Designing a minibinder against PtsN

The target is PtsN, the PTS IIA-like nitrogen-regulatory protein of Sediminispirochaeta.

Target sequence: MVTLCRLIGKNGICQLSKTNKSQAILELISHARQFANKPWADDFYCEVMRKELLQSTGLGKGIAVAHGTCQGIDQVYVALGISQEGIEYDAIDSQPVHLLFLVANPPETQLEYLSALSTLVRLLRNDSFREKIMHCVTAEQVYLLFKQRGCTIPIRT

The site combines a largely hydrophobic helical face, including target Leu111, Leu114, Leu117 and Val121, with target Leu59 in a loop and Ile63, Val65 and His67 on a strand. Polar target residues such as Ser118, Arg122 and Arg125 lie alongside.

The starting binder has 91 residues: RRKLSKEFLEAIGEILREVLRERLEGVDSPEEIEEVVKRAKGQILEEALAVLILDFPEFAPRGFEDWTDEEYEEVERELEKVVEEAKKARQ

Modelled complex:
Amino acid sequence: MVTLCRLIGKNGICQLSKTNKSQAILELISHARQFANKPWADDFYCEVMRKELLQSTGLGKGIAVAHGTCQGIDQVYVALGISQEGIEYDAIDSQPVHLLFLVANPPETQLEYLSALSTLVRLLRNDSFREKIMHCVTAEQVYLLFKQRGCTIPIRT
Amino acid sequence: RRKLSKEFLEAIGEILREVLRERLEGVDSPEEIEEVVKRAKGQILEEALAVLILDFPEFAPRGFEDWTDEEYEEVERELEKVVEEAKKARQ
Repeated sequence: MVTLCRLIGKNGICQLSKTNKSQAILELISHARQFANKPWADDFYCEVMRKELLQSTGLGKGIAVAHGTCQGIDQVYVALGISQEGIEYDAIDSQPVHLLFLVANPPETQLEYLSALSTLVRLLRNDSFREKIMHCVTAEQVYLLFKQRGCTIPIRT
Repeated sequence: RRKLSKEFLEAIGEILREVLRERLEGVDSPEEIEEVVKRAKGQILEEALAVLILDFPEFAPRGFEDWTDEEYEEVERELEKVVEEAKKARQ
């Protein structure tokens, strides 16, 4: 069992300055410590962008959850990018994205990947929680919100 | 008599098979399959909804909104079909 905030970590929450979709995704990959300097980071970016060309992961209400499966990854990783200005993401409600999540996982579907996605979607469906995140000004504030929720994700043993 | 598109039902069936795959590893009897599914039904449906929203957003055009009661009923019927397939494979 691991908490969602532990998967993200303090160094996985970044302020984003790019407003272009692909540039913002790359900015987040390059600055989130769990993604930066990984041998799979370039492959992850390519996989995410391949999926985005088929279908935007901008789910509406200022949220996007870009995701991809990578060879060589050893666990699920999650990062969050916060955009005060907003990212032109082609979201399903045609609004800018302000919270960009990345989810990277090993090949093949696994319970922890599915649990991470479902936990994330469940939290982000909560209007109060989304509003609290969007009013945060620092990564530490956002990290504490996730820590206070204490959502656990089963890790295979 | 509510119906979802054939494309939606095919997508949700594949999602449900994927969600169930690891849960049913090492589960060798129809009775055990029923018990595993009964115990985890809520989690299975939440995971399937998340996969639908993230990987098949054309079938979730409102993004984060939950399934309607009619959609839940159809998805539960699809789950029953997938469970019966798994039970037959082990007979």

Its first helix meets target Leu111 and Leu114, its second lays Ala50, Ile53 and Leu54 across the site, and its third contributes Phe64. Below, residues belong to the binder unless marked as the target's. Every structure and binding outcome here is computed, and none is measured.

Trial 1. The I53A and L54I variant is predicted to bind less tightly than the starting design. In helix 2, Ile53 rests on target Leu59, while Leu54 reaches target Leu59, Val65, Leu117 and Val121. Shortening one and reshaping the other may loosen this hydrophobic cluster, but the variant cannot be placed reliably.

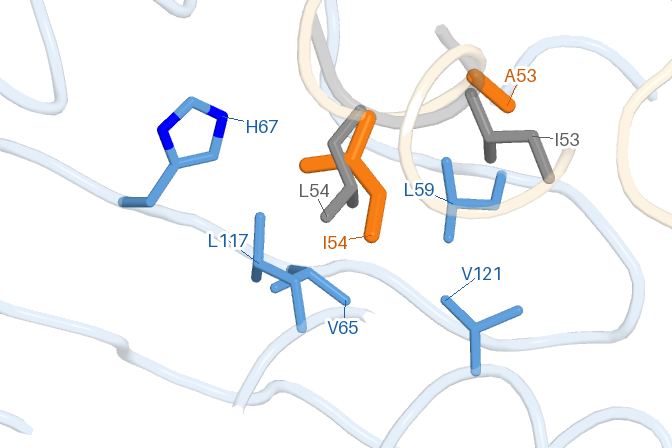
I53A and L54I near target Leu59, Val65 and Leu117, with old side chains gray, new ones orange and target residues blue. These views use one predicted model apiece and draw its polar contacts as dashes; only those that persist from model to model count as bonds in the text.

Trial 2. In the presence of E46Y and F64V, modelled binding appears diminished. Glu46 in helix 2 forms a salt bridge with target Arg122, and Phe64 nestles among target Leu59, Ile63, Val121, Leu124 and Arg125. Tyrosine lacks the charge and valine the reach, so either could be responsible. No dependable pose emerges.

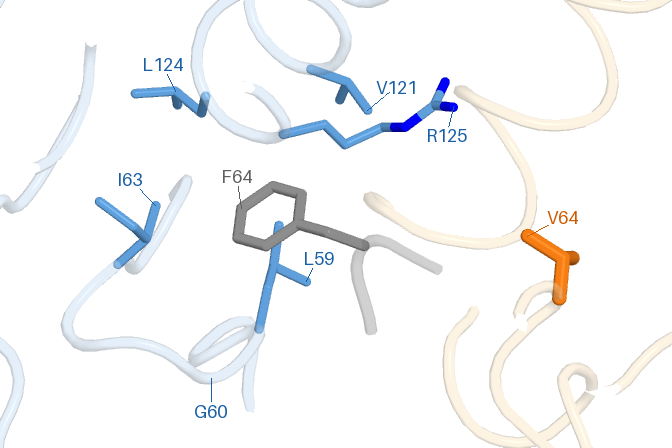
F64V laid onto the earlier pose, near target Leu59, Ile63, Leu124 and Arg125.

Trial 3. With R23I, A50Y, I53E and P57H, the binder is expected to rank below the current lead. Ala50 lies against target Leu117, Ser118 and Val121, Pro57 meets target Gln55, and Arg23 grazes target Leu111. The new pose is uncertain, but tyrosine may crowd the target helix, and glutamate would bring charge beside target Leu59.

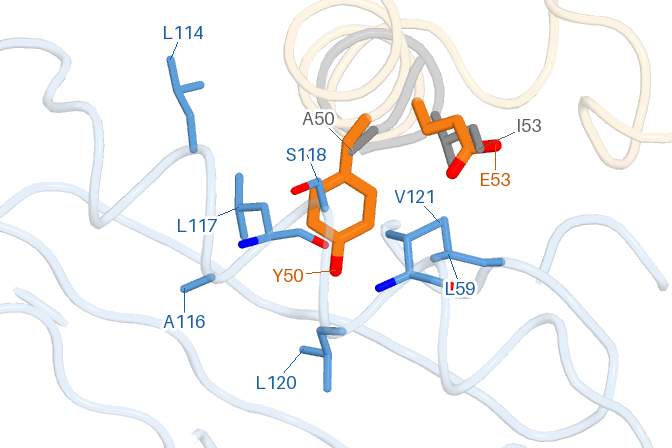
A50Y and I53E laid onto the earlier pose, near target Leu59, Leu117, Ser118 and Val121.

Trial 4. The predicted binding outcome for F56H, compared with the current lead, is a gain. Position 56 lies in the loop after helix 2, where neither ring holds a lasting contact with the target, so the contacts do not explain the result. His56 is carried forward.

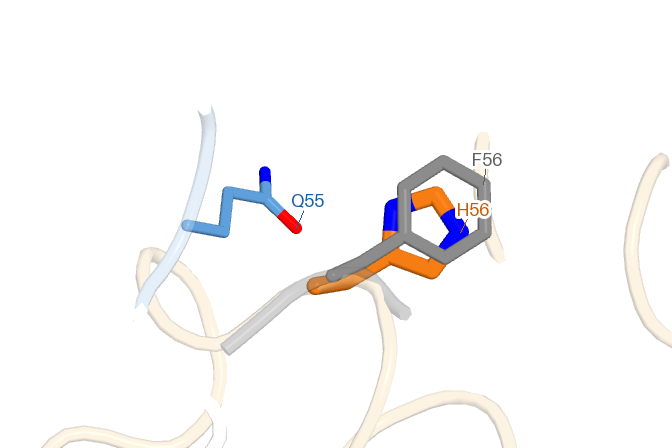
F56H, with target Gln55.

Trial 5. Together, E22R, Q43F, L54A and D55N greatly weaken predicted binding. Glu22 in helix 1 hydrogen-bonds to the backbone of target Gln110 and Leu111, Gln43 brushes target Ser115, and Asp55 pairs with target Lys51 and His67. The changes remove two acids and most of Leu54's hydrophobic bulk. The variant has no reliable pose, and the individual effects cannot be separated.

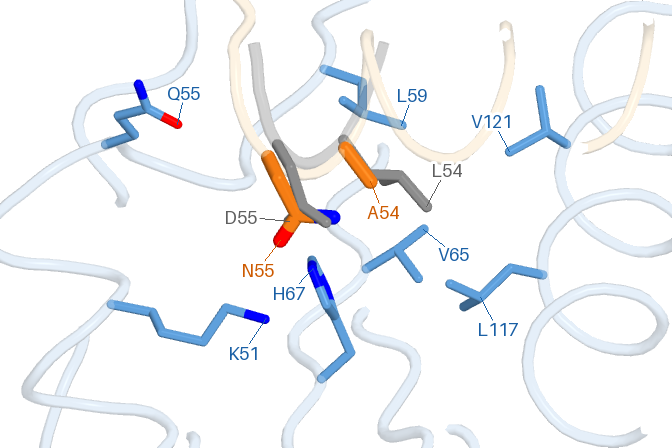
L54A and D55N laid onto the earlier pose, near target Lys51, Val65, His67 and Leu117.

Trial 6. The E47D variant is predicted to bind far less tightly than the current lead. Glu47 in helix 2 lies against target Leu114 and hydrogen-bonds to target Ser115, whereas the variant cannot be placed with confidence. Aspartate keeps the charge but is one methylene shorter, suggesting that reach, or glutamate's greater helix propensity, matters.

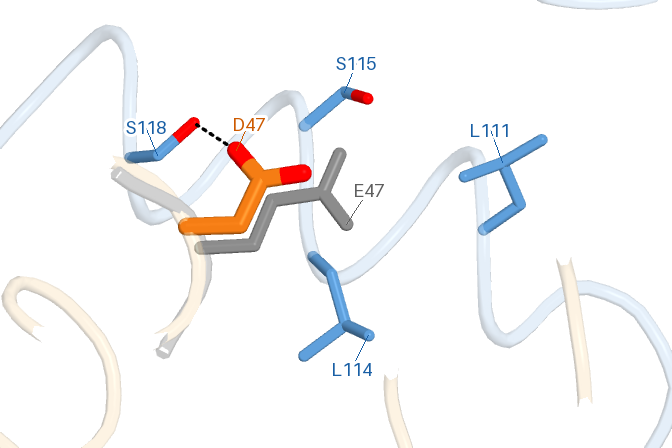
E47D near target Leu114, Ser115 and Ser118.

Trial 7. In the presence of E22A and F64W, modelled binding appears enhanced. Ala22 gives up the glutamate's hydrogen bonds but still touches target Leu111. Trp64 retains target Ile63, Leu124 and Arg125 as partners and trades target Leu59 for Lys61. The larger ring may fill this patch better, though neither change is tested alone. Both are kept.

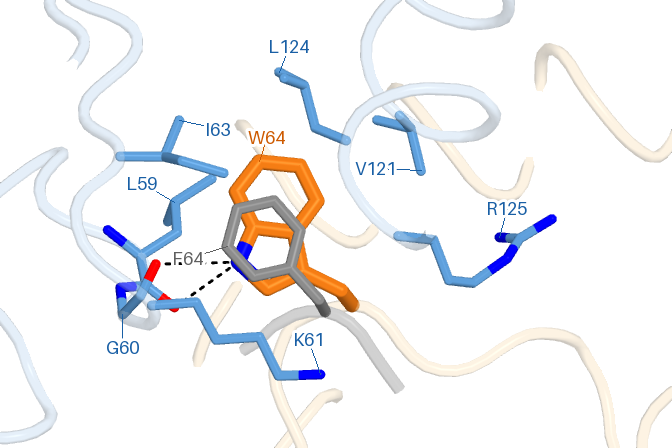
F64W among target Leu59, Lys61, Ile63, Leu124 and Arg125.

Trial 8. With R23Y and L54V, the binder is expected to rank far above the current lead. Tyr23 in helix 1 rests on target Leu111, as arginine does, but offers it an uncharged ring. Val54 keeps target Val65 and Leu117 and exchanges target Leu59 for His67. Meanwhile, Pro57 and Ala60 reach target Leu59, and Pro61 reaches target Ile92. The smaller valine may let helix 3 settle closer, but the gain belongs to the pair, and both are kept.

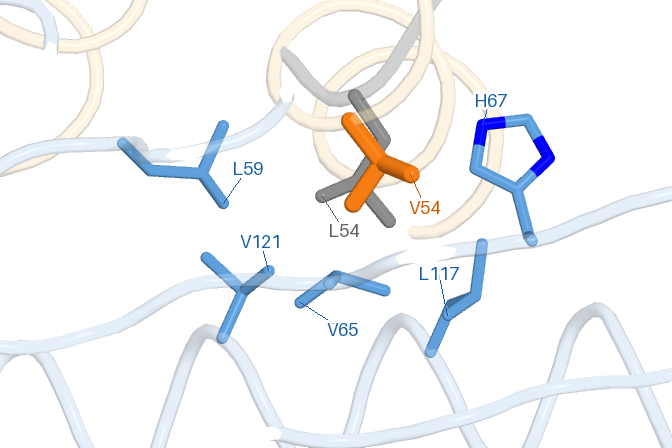
L54V near target Leu59, Val65, His67 and Leu117.

Trial 9. The computed outcome for Y23K and V51D is a large loss of binding. Lys23 lets go of target Leu111. In helix 2, Val51 skims target Leu114 and Leu117, while Asp51 skims target Leu114 and Ser118. Glu18 also loses target Thr109, and Ala60 loses target Leu59. Charges probably suit this leucine-rich surface poorly, since they shed water without finding partners.

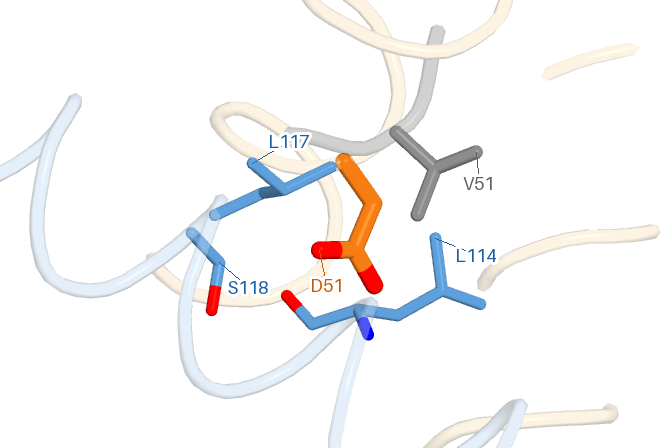
V51D near target Leu114, Leu117 and Ser118.

Trial 10. A50P sharply weakens predicted binding. Ala50 fits against target Leu117, Ser118 and Val121, and no trustworthy pose remains once it is replaced. Proline lacks the backbone amide hydrogen that a helix needs, so it probably distorts helix 2 at the centre of the interface.

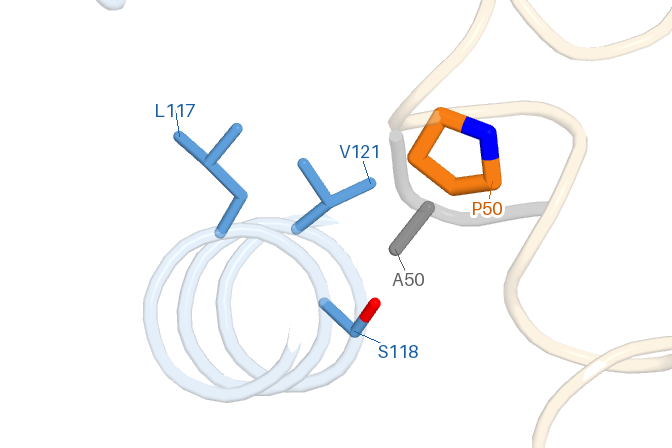
A50P near target Leu117, Ser118 and Val121.

Trial 11. The A40E variant is predicted to bind about as tightly as the current lead. Neither residue at this helix 2 position engages the target steadily, which may be why the added charge is tolerated. The current lead stays as it is.

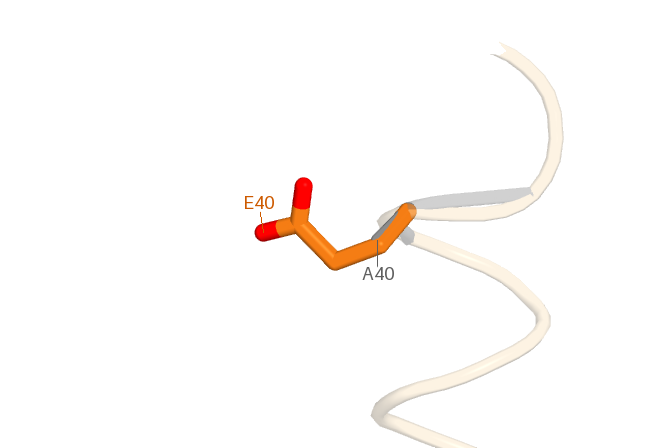
A40E, with no target residue close enough to be drawn.

Trial 12. In the presence of A50I, D55Y, E65N and D66P, modelled binding appears greatly diminished. The binder adopts a different pose. Ile50 touches target Leu59 and Val121, and Tyr55 lies on target Tyr113, Leu114 and Leu117, abandoning aspartate's hydrogen bond to target His67. Loop positions 65 and 66 lose their faint contact with target Arg125. Extra bulk at 50 or 55 may force the shift.

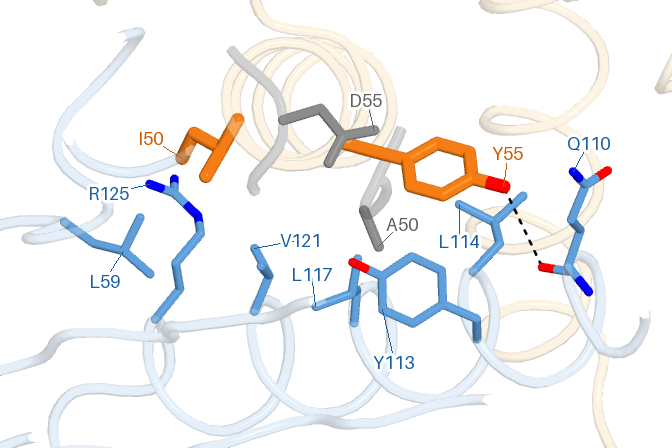
A50I and D55Y, with target Leu59, Tyr113, Leu114, Leu117 and Val121.

Trial 13. With R21A and Y72R, the binder is expected to rank below the current lead. Arg21 in helix 1 forms a salt bridge with target Glu108, and Tyr72 in helix 4 leans on target Arg156. Neither replacement holds a contact, and Glu18 loses its packing against target Thr109. Alanine cannot pair with the acid, and Arg72 may be repelled by the target's arginine.

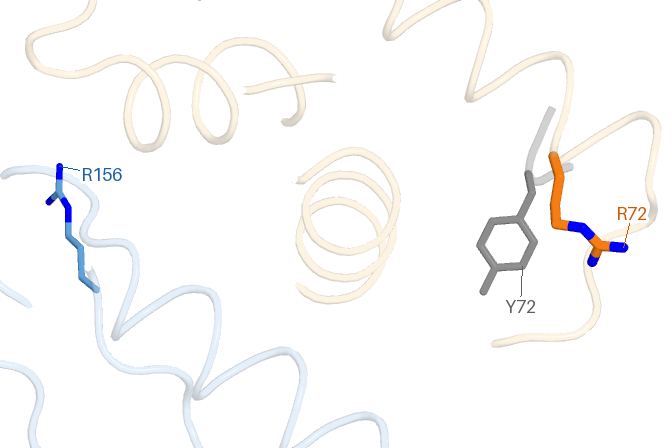
Y72R, with target Arg156.

Trial 14. The predicted binding outcome for E46T is a large loss. Glu46 pairs with target Arg122 and lies against target Arg156, whereas Thr46 only grazes target Ser118. Glu18 and Pro57 also lose contacts, and new ones from Ala22, Glu65 and Asp66 do not compensate. As in trial 2, a long acidic side chain seems better suited to these arginines.

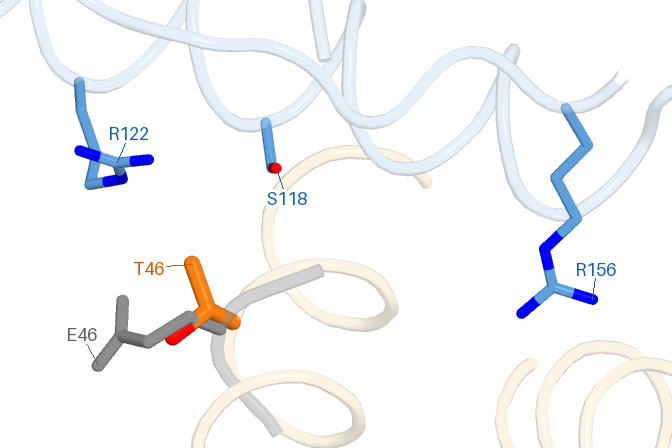
E46T near target Ser118, Arg122 and Arg156.

Trial 15. Together, R1G, E25K, A40E and I53M improve predicted binding. In a loop, Lys25 gains a salt bridge to target Glu108, which glutamate would tend to repel. Met53 settles on target Val121, where isoleucine now makes only glancing contact, and Gln43 gains a hydrogen bond to target Ser118. Positions 1 and 40 stay out of steady contact, so Lys25 and Met53 are the likelier contributors, though neither is isolated. All four changes are kept.

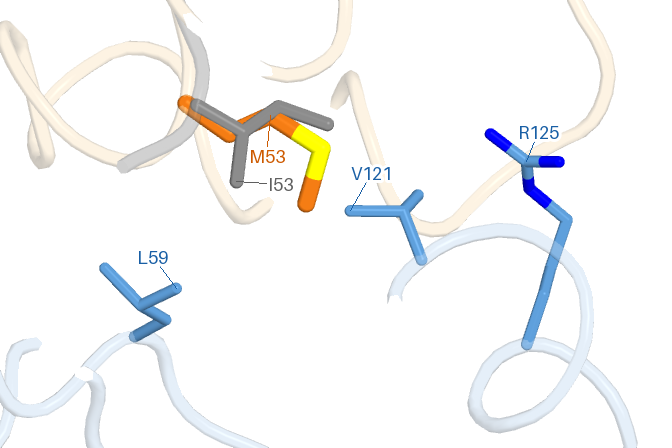
I53M near target Leu59, Val121 and Arg125.

Trial 16. The E18A and E47M variant is predicted to bind less tightly than the current lead. Ala18 in helix 1 loses the hydrogen bond and packing with target Thr109. Met47 keeps target Leu114 and Ser118 and adds target Ser115, but Trp64 loses target Val121 and its backbone hydrogen bond to target Arg125. These losses may outweigh the salt bridges gained with target Arg122 and Arg125.

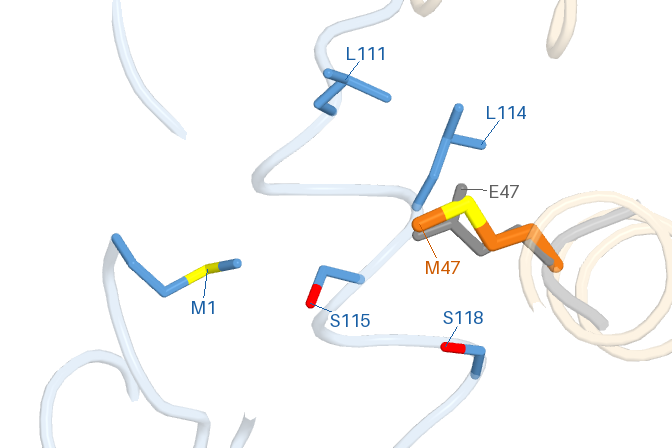
E47M near target Leu114, Ser115 and Ser118.

The best design comes from trial 15 and carries R1G, E22A, R23Y, E25K, A40E, I53M, L54V, F56H and F64W. It is predicted to bind far better than the start, with a confidently modelled interface.

Final sequence: GRKLSKEFLEAIGEILREVLRAYLKGVDSPEEIEEVVKREKGQILEEALAVLMVDHPEFAPRGWEDWTDEEYEEVERELEKVVEEAKKARQ

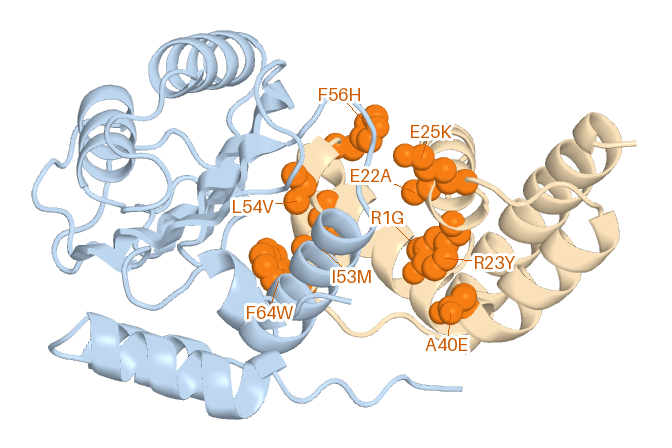
The final complex, with the target pale blue, the binder pale orange and side chains that differ from the start as orange spheres.

Against PtsN, the predictions favor a closely fitted hydrophobic centre on helix 2: small Ala50 against the target helix, with Val51, Met53 and Val54 covering target Val65, Leu117 and Val121. Aromatic rings flank it, Tyr23 on target Leu111 and Trp64 among target Leu59, Ile63, Leu124 and Arg125. At the rim, they favor Glu18 by target Thr109 and a positive charge near target Glu108. Most of these preferences rest on combined changes. Single changes support glutamate at 46 and 47, although the Glu46 salt bridge comes and goes between models, and histidine over phenylalanine at 56. The predictions argue against proline or bulk at 50, shorter side chains at 46, 47 or 64, and new charges facing the target's leucines.